# Reshaping a minibinder against ADP-ribosylation factor

A phenylalanine on a β-strand, the only one in the site considered here, makes a useful landmark on ADP-ribosylation factor. Around it lie neighbouring strands, loops and helices, including the helix that ends the chain. This target is a small GTPase that regulates membrane traffic.

The target sequence is: MGNVFANLFKGLFGKKEMRILMVGLDAAGKTTILYKLKLGEIVTTIPTIGFNVETVEYKNISFTVWDVGGQDKIRPLWRHYFQNTQGLIFVVDSNDRERIGEAKEELMRMLAEDELRDAVLLIFANKQDLPNAMNAAEITDKLGLHSLRNRNWYIQATCATSGDGLYEGLDWLSNQLKNQK

The starting binder, a helical miniprotein of 64 residues, is: GPEERYAREEEESIRELREIGGSEEEVRELRQLFEGLRNASEDTRRVFVIIVKFFLKLERKLAQ

Computed backbone of the complex, before any changes:
């Protein structure tokens, strides 16, 4: 409960029934969304401290964000957050051809987790505003998304700094989560 | 303009919160969030509104 959203929406139904995770390599754009939310509140506290895990809660819904990759010592802590996860958002830097292979490795590692077996997968192909960014088809190919079996997935081109594409991706996700119970 | 759009999004979000059973305390907290971001960039406010709408939409669907 370290987030203003969590305080705002606490109490309507009494317990969480859904968790959505947003992950990706550092610098993929997750922190842009996180910073916009935290800077609206955190301008008053600690704007320069990096957070590995941030959670926004609304009643039955938990939205948790962290970086994958880097130090392996935090991976055991991830299992706590996999419980009751119905949606996984993986954010990719569309302009970072050098790290797309690492992003694929981290994605496939996460999708192999038993607790995430049934999670719906949304890919944000972020930073599409950059002139040399890989398009969504290229990223689909490089992440190997067509090889996923029994996984409900979708890819959405986004610019997280402007918000372009975010509504469309999140709308798709919300519609799929209704279908899963 | 951008300020009118932001104000409109705030009132729409408040209306939706009430429709799904939000208390007046929760309404007050949402207004505080909108006010806290009033001086943020237009892009930041747009992303914030998108996320608010996402949470409200999911909660409405789960309540049905």
């Amino acid at each position: 409960m370290g987030n203003v959203f969590a305080n705002l929406f606490k109490g309507l139904f009494g317990k969480k029934e859904m968790r959505i995770l947003m992950v990706g390599l550092d610098a993929a754009g997750k922190t842009t969304i996180l910073y916009k939310l935290k800077l609206g509140e955190i301008v008053t506290t600690i704007p320069t401290i990096g957070f590995n895990v941030e959670t926004v809660e609304y009643k039955n819904i938990s939205f948790t964000v962290w970086d994958v990759g880097g130090q392996d010592k935090i991976r055991p802590l991830w299992r706590h957050y996999f419980q009751n996860t119905q949606g996984l958002i993986f954010v990719v830097d569309s302009n970072d051809r050098e790290r797309i292979g690492e992003a694929k490795e981290e994605l496939m590692r996460m999708l192999a987790e038993d607790e995430l077996r049934d999670a719906v997968l949304l890919i944000f192909a972020n930073k599409q505003d950059l002139p040399n960014a890989m398009n969504a088809a290229e990223i689909t190919d490089k992440l190997g998304l067509h090889s996923l079996r029994n996984r409900n997935w979708y890819i959405q081109a986004t610019c997280a700094t402007s918000g372009d594409g975010l509504y469309e991706g999140l709308d798709w996700l919300s519609n799929q989560l209704k279908n899963q119970k | 303009g951008p300020e009118e759009r932001y104000a409109r999004e705030e009132e729409e979000s408040i209306r939706e919160l009430r429709e799904i059973g939000g208390s007046e305390e929760e309404v007050r907290e949402l207004r505080q969030l909108f006010e806290g971001l009033r001086n943020a960039s237009e892009d930041t406010r747009r992303v914030f509104v998108i996320i608010v709408k996402f949470f409200l939409k999911l909660e409405r669907k789960l309540a049905q």

Every structure and binding outcome below comes from computation, and none has been measured. Each mutant is made from the best design so far and compared with it.

## 1. R46N and E59L

The first mutant combines R46N and E59L in the binder's third helix, and predicted affinity decreases. Both swaps remove a charge, one leaving a short amide and the other a hydrophobic side chain. Neither the start nor the mutant can be placed reliably on the target, so contacts cannot explain the result. The start remains the best design so far.

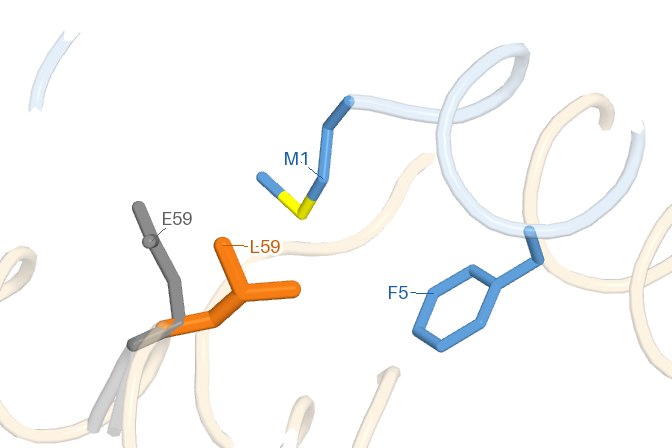
E59L is shown with the old binder laid onto the new pose, the old side chain in gray, the new one in orange, and target Met1 and Phe5 in blue. Here and below, any dashes link polar atoms that lie close in one sampled model; the text counts only contacts that most of the models share.

## 2. I51F and E59W

With I51F and E59W, also in the third helix, predicted affinity increases greatly. Where the start has no dependable binding mode, this mutant settles into one. Binder Phe51 lies against target Ile33, Leu37, Leu170 and the landmark Phe63, while binder Trp59 meets target Phe9, Phe13, Tyr58 and Ile61.

Large aromatic rings can bury much hydrophobic surface, which plausibly anchors the helix, although this comparison cannot divide the credit between them. Both swaps are carried forward.

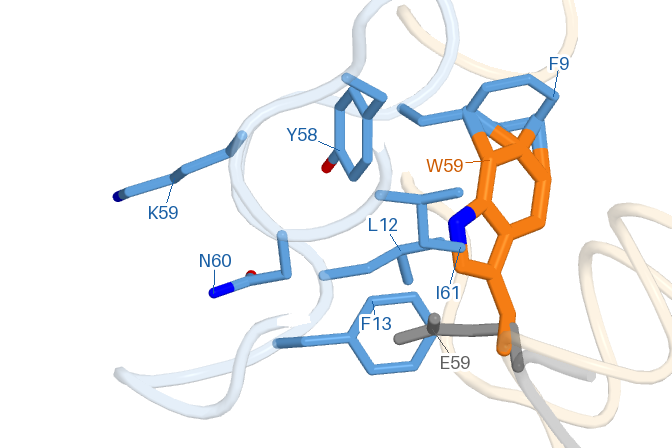
The E59W swap appears among target residues including Phe9, Phe13, Tyr58 and Ile61.

## 3. F55A and L62V

F55A and L62V shrink two side chains of the third helix, and the predicted effect is strongly negative. In the best design so far, binder Phe55 covers target Ile61 and Phe63, and binder Leu62 reaches target Phe13, Lys16, Met18 and Ile61. The mutant has no well-defined position on the target. Alanine and valine are probably too short to fill the same space, though either swap could account for most of the loss. Neither is kept.

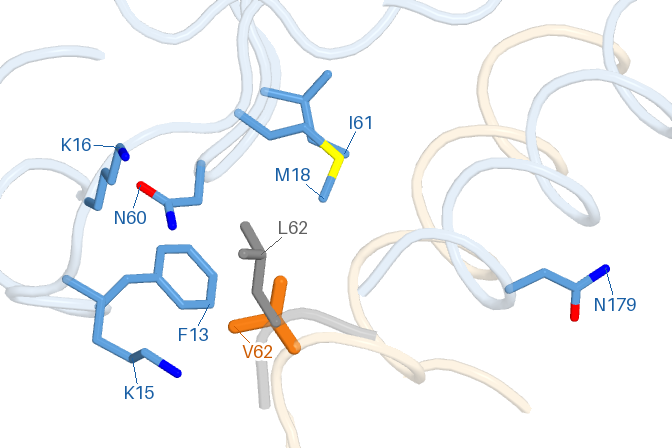
L62V is drawn with target residues including Phe13, Lys16, Met18 and Ile61.

## 4. E26V and L37E

In the second helix, E26V and L37E together decrease predicted affinity. Binder Glu26 rests against target Phe9 and Leu12, whereas Val26 meets target Val4 and Leu8. Binder Leu37 has no consistent partner, and Glu37 only grazes target Lys38.

Other contacts shift as well. Binder Glu29 picks up target Val4, and binder Leu33 and Phe48 pick up target Leu39, but binder Phe51 parts from target Phe63. The new contacts may be poor compensation for that aromatic pairing. The mutant is set aside.

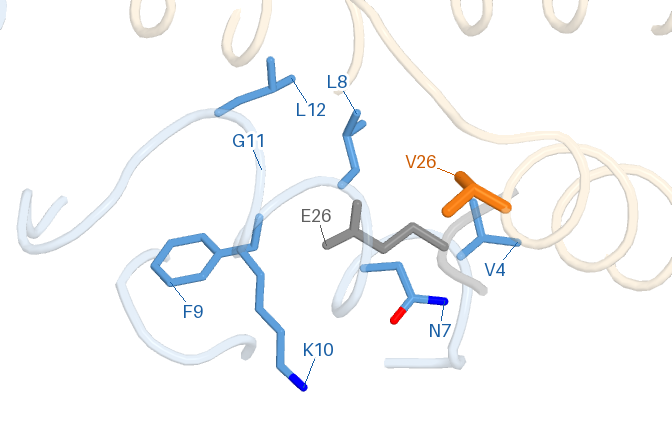
E26V is shown beside target residues including Val4, Leu8, Phe9 and Leu12.

## 5. E25V and L33Q

The predicted effect of E25V and L33Q, both in the second helix, is positive. Binder position 25 makes no lasting contact as either glutamate or valine. Binder Leu33 lies against target Val4, Phe5 and Leu8, while Gln33 brushes a different stretch, target Gly40, Glu41 and Ile42.

Trading hydrophobic packing for such light contact does not obviously explain a gain. One possibility is that the binder sits better when it is less drawn to the target's N-terminal segment. Both swaps join the best design so far.

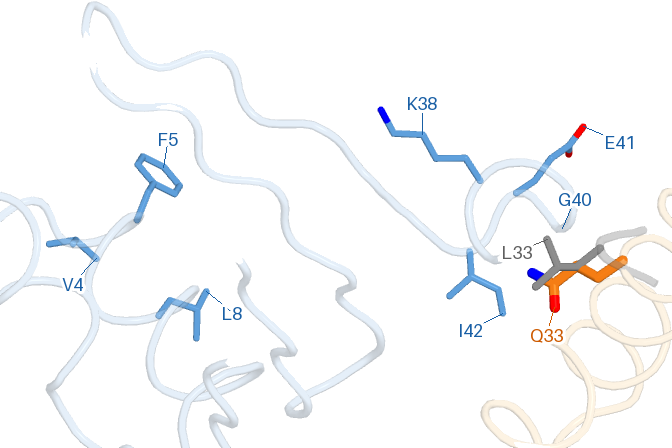
L33Q appears with target residues including Val4, Phe5, Leu8, Gly40, Glu41 and Ile42.

## 6. L37P and L58Y

This mutant pairs L37P in the second helix with L58Y in the third, and predicted affinity decreases sharply. Beforehand, binder Leu37 touches target Leu39 and Gly40, and binder Leu58 fits among target Met18, Ile61 and Ser174. Afterwards, no reliable complex emerges.

Proline lacks the backbone hydrogen that a helix uses for bonding, and tyrosine may be too bulky for the space that leucine fills. Either could be responsible, and both leucines stay.

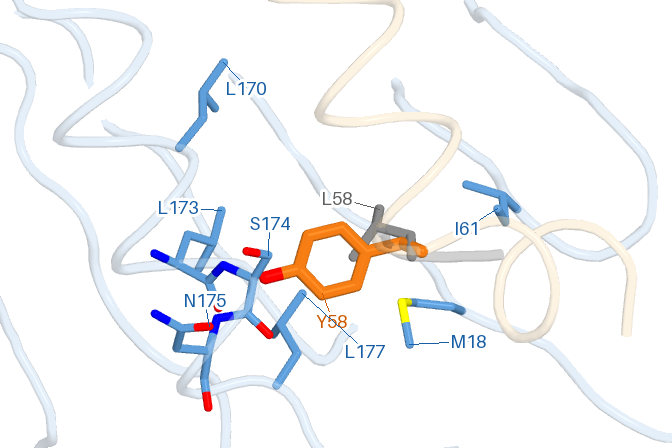
L58Y is shown with the mutant laid onto the earlier design's pose, near target Met18, Ile61, Leu173, Ser174 and Leu177.

## 7. I50L and L62F

The third-helix swaps I50L and L62F have a large negative predicted effect. Binder Ile50 sits against target Gly163, Leu166 and Tyr167, and binder Leu62 against target Met18 and Asn60. With the replacements, the binder's placement becomes uncertain. Both positions remain hydrophobic, which suggests that at least one of them depends on side-chain shape or size. The best design so far is unchanged.

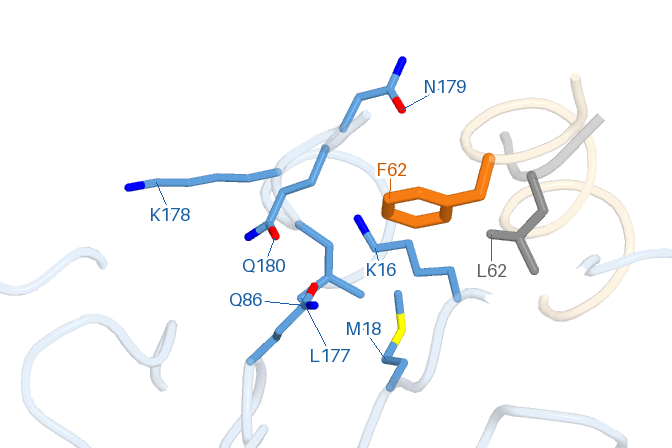
L62F is drawn near target residues including Lys16, Met18, Leu177 and Lys178.

## 8. W59E

The single swap W59E restores the starting glutamate in the third helix, and predicted affinity increases. By this stage, binder Trp59 touches only target Tyr58. Glu59 lies along target Tyr58, Lys59, Asn60 and Ile61, forming hydrogen bonds to the backbone of Asn60 and Ile61 and to the Asn60 side chain.

A carboxylate is a good acceptor for exposed backbone NH groups, so it probably suits this loop better than a lightly engaged ring does. The result also hints that binder Phe51 is the lasting benefit of mutant 2. Glu59 is carried forward.

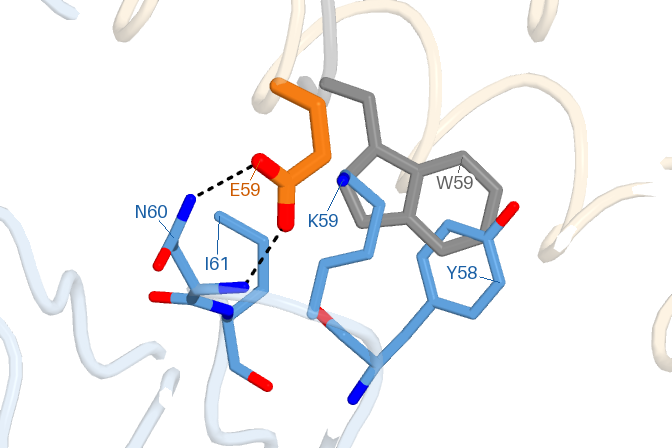
W59E is shown alongside target Tyr58, Lys59, Asn60 and Ile61.

## 9. F54V

With F54V alone, predicted affinity decreases steeply. From the middle of the third helix, binder Phe54 presses on Leu170, Leu173 and Ser174 in the target's last helix. The valine mutant finds no convincing fit. Valine has less reach than phenylalanine, and its β-branched side chain is less comfortable in a helix, so both packing and local structure may suffer. Phe54 is retained.

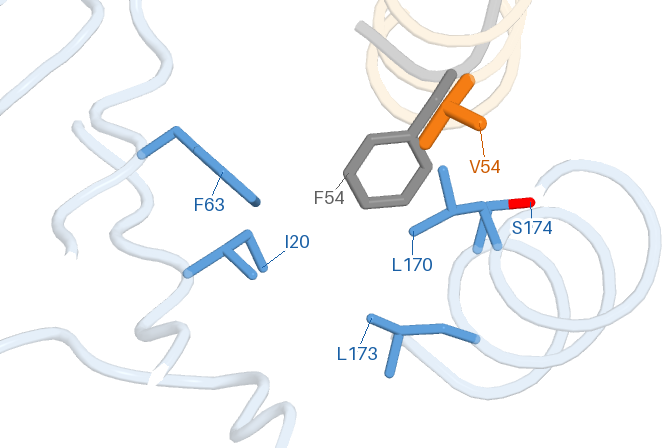
F54V appears with the mutant laid onto the earlier design's pose, among target Ile20, Phe63, Leu170, Leu173 and Ser174.

## 10. E26G

E26G removes a side chain from the second helix, with a strongly negative predicted effect. In the best design so far, binder Glu26 now forms a salt bridge with target Lys59. The glycine mutant cannot be positioned with any certainty. Glycine gives up the charge pair and also makes the backbone more flexible, so the loss may reflect electrostatics, helix stability or both. Glu26 stays.

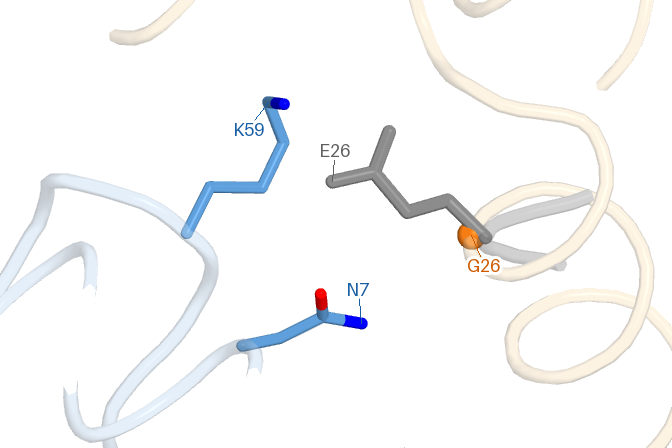
E26G is drawn with the mutant laid onto the earlier design's pose, together with target Asn7 and Lys59.

## 11. V25E and K61I

When V25E restores the starting residue in the second helix and K61I alters the end of the third, predicted affinity increases. Binder position 25 again has no steady partner in either form. Binder Lys61 touches target Ser174, whereas the new isoleucine rests on target Lys178. Elsewhere, binder Leu62 gains target Glu17, and binder Gln33 loses target Gly40.

Isoleucine may suit the hydrocarbon stem of target Lys178 while removing a like charge from its neighbourhood, although an indirect contribution from binder Glu25 remains possible. Both swaps are kept.

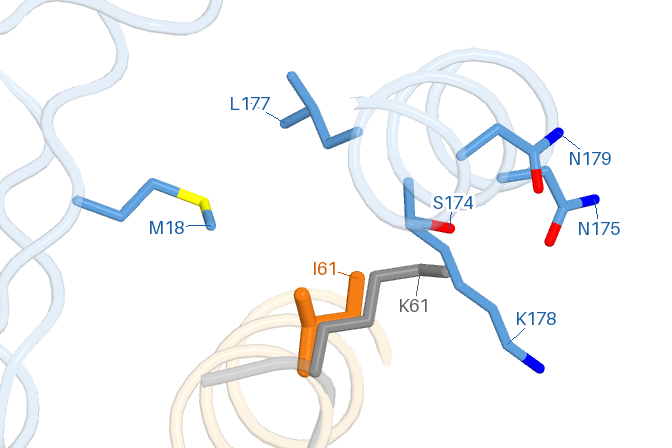
K61I is shown with target residues including Ser174, Asn175, Leu177 and Lys178.

## 12. F51Y

F51Y adds a hydroxyl to a ring in the third helix, and the predicted effect is large and negative. Binder Tyr51 still meets target Ile33, Phe63 and Leu170, but lacks the contact that Phe51 makes with target Leu37. Further along, binder Leu56 loses target Tyr58, and binder Leu58 loses target Ile20.

Burying a hydroxyl among nonpolar side chains is costly, and the more distant losses suggest that the helix shifts to accommodate it. Phe51 remains.

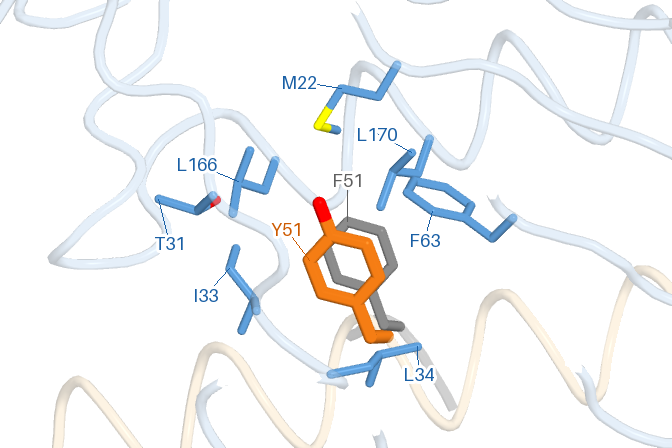
F51Y appears among target residues including Ile33, Leu34, Phe63, Leu166 and Leu170.

## 13. D43L and T44V

D43L and T44V make the beginning of the third helix more hydrophobic, and predicted affinity decreases greatly. Binder Asp43 touches target Ser162, and Leu43 keeps that contact while adding target Thr161. Binder Thr44 hydrogen-bonds to target Lys36, whereas Val44 makes no persistent contact.

Valine resembles threonine in shape but has no hydroxyl, so the lost hydrogen bond is a plausible cause. Aspartate also tends to stabilize the first turn of a helix, and its removal may matter too. Neither swap goes forward.

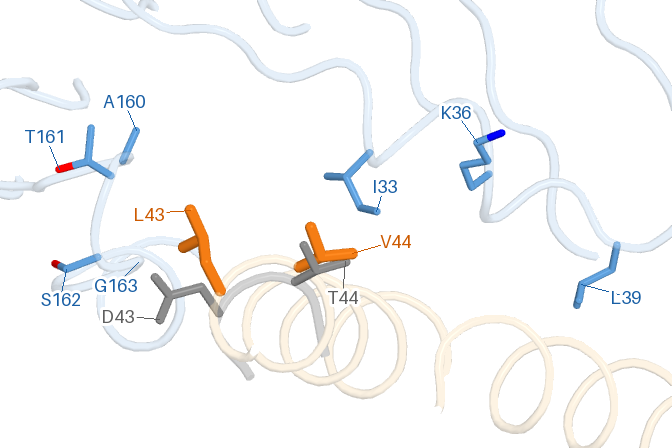
D43L and T44V are drawn with target residues including Lys36, Thr161 and Ser162.

## 14. L37F and L58A

For L37F in the second helix and L58A in the third, the predicted effect is strongly negative. Binder Leu37 leans on target Leu39, and binder Leu58 nestles among target Met18, Ile20, Ile61 and Ser174. The mutant lacks a trustworthy binding mode. Alanine would probably leave a gap in that largely hydrophobic cluster, though the larger ring at binder position 37 may also interfere. The best design so far keeps its leucines.

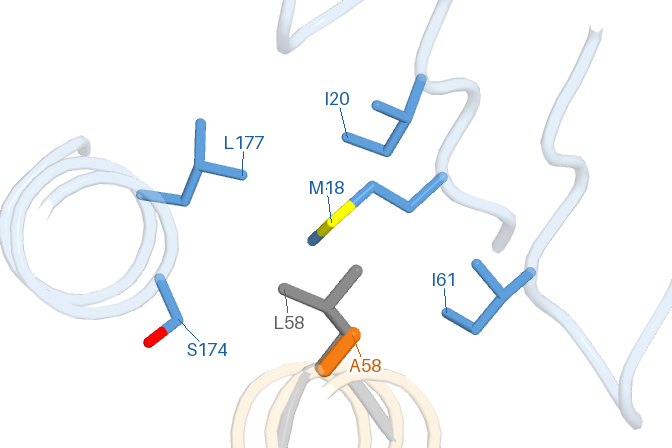
L58A is shown with the mutant laid onto the earlier design's pose, beside target Met18, Ile20, Ile61, Ser174 and Leu177.

## 15. R46T and L58V

Combining R46T and L58V in the third helix decreases predicted affinity. Binder Arg46 forms a salt bridge with target Asp164 and a hydrogen bond to the backbone of target Ser162, while Thr46 scarcely reaches that serine. Binder Val58 holds on to target Met18 and Ile61 but loses Ile20 and Ser174.

Binder Leu37 and Phe48 gain contact with target Gly40, and binder Asp43 with target Thr161, yet these additions apparently fail to offset the shorter reach of the swapped residues. The mutant is not kept.

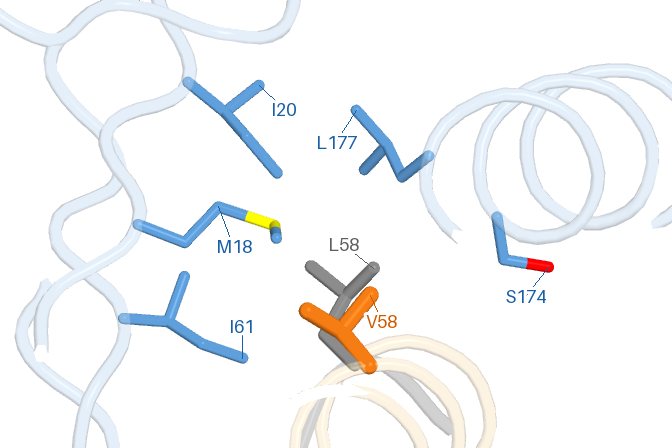
L58V appears with target Met18, Ile20, Ile61, Ser174 and Leu177.

## The resulting design

The best design overall is mutant 11, which differs from the start by L33Q, I51F and K61I. Its predicted affinity is far higher than that of the start, and its interface is modelled with confidence.

Its sequence is: GPEERYAREEEESIRELREIGGSEEEVRELRQQFEGLRNASEDTRRVFVIFVKFFLKLERILAQ

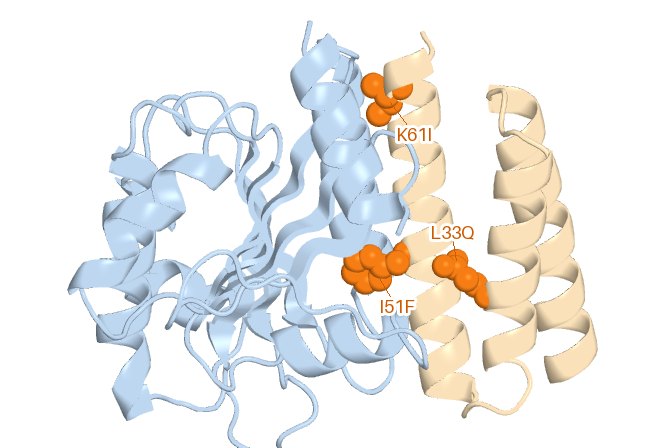
The whole final complex is shown with the target in pale blue, the binder in pale orange and the side chains that differ from the start as orange spheres.

## What this target wants from a binder

The predictions favor a helix whose hydrophobic face spans the target's strands and helices. The clearest evidence is for binder Phe51, against target Ile33, Leu37, Phe63 and Leu170, and binder Phe54, against the target's last helix. Binder Ile50, Phe55, Leu58, Ile61 and Leu62 extend that face, although their support comes only from paired swaps.

Around this core, the predictions favor matched polar partners: binder Glu59 for the target backbone at Asn60 and Ile61, and binder Glu26 for target Lys59. Paired swaps also point to binder Thr44 for target Lys36, binder Arg46 for target Asp164, and glutamine at binder position 33.

The predictions argue against a hydroxyl on the binder's ring at 51, a small side chain at 54 and glycine at 26. Less directly, they discourage resizing binder Leu58 or Leu62, replacing binder Leu37, and trading the polar groups at the beginning of the third helix for hydrophobic ones.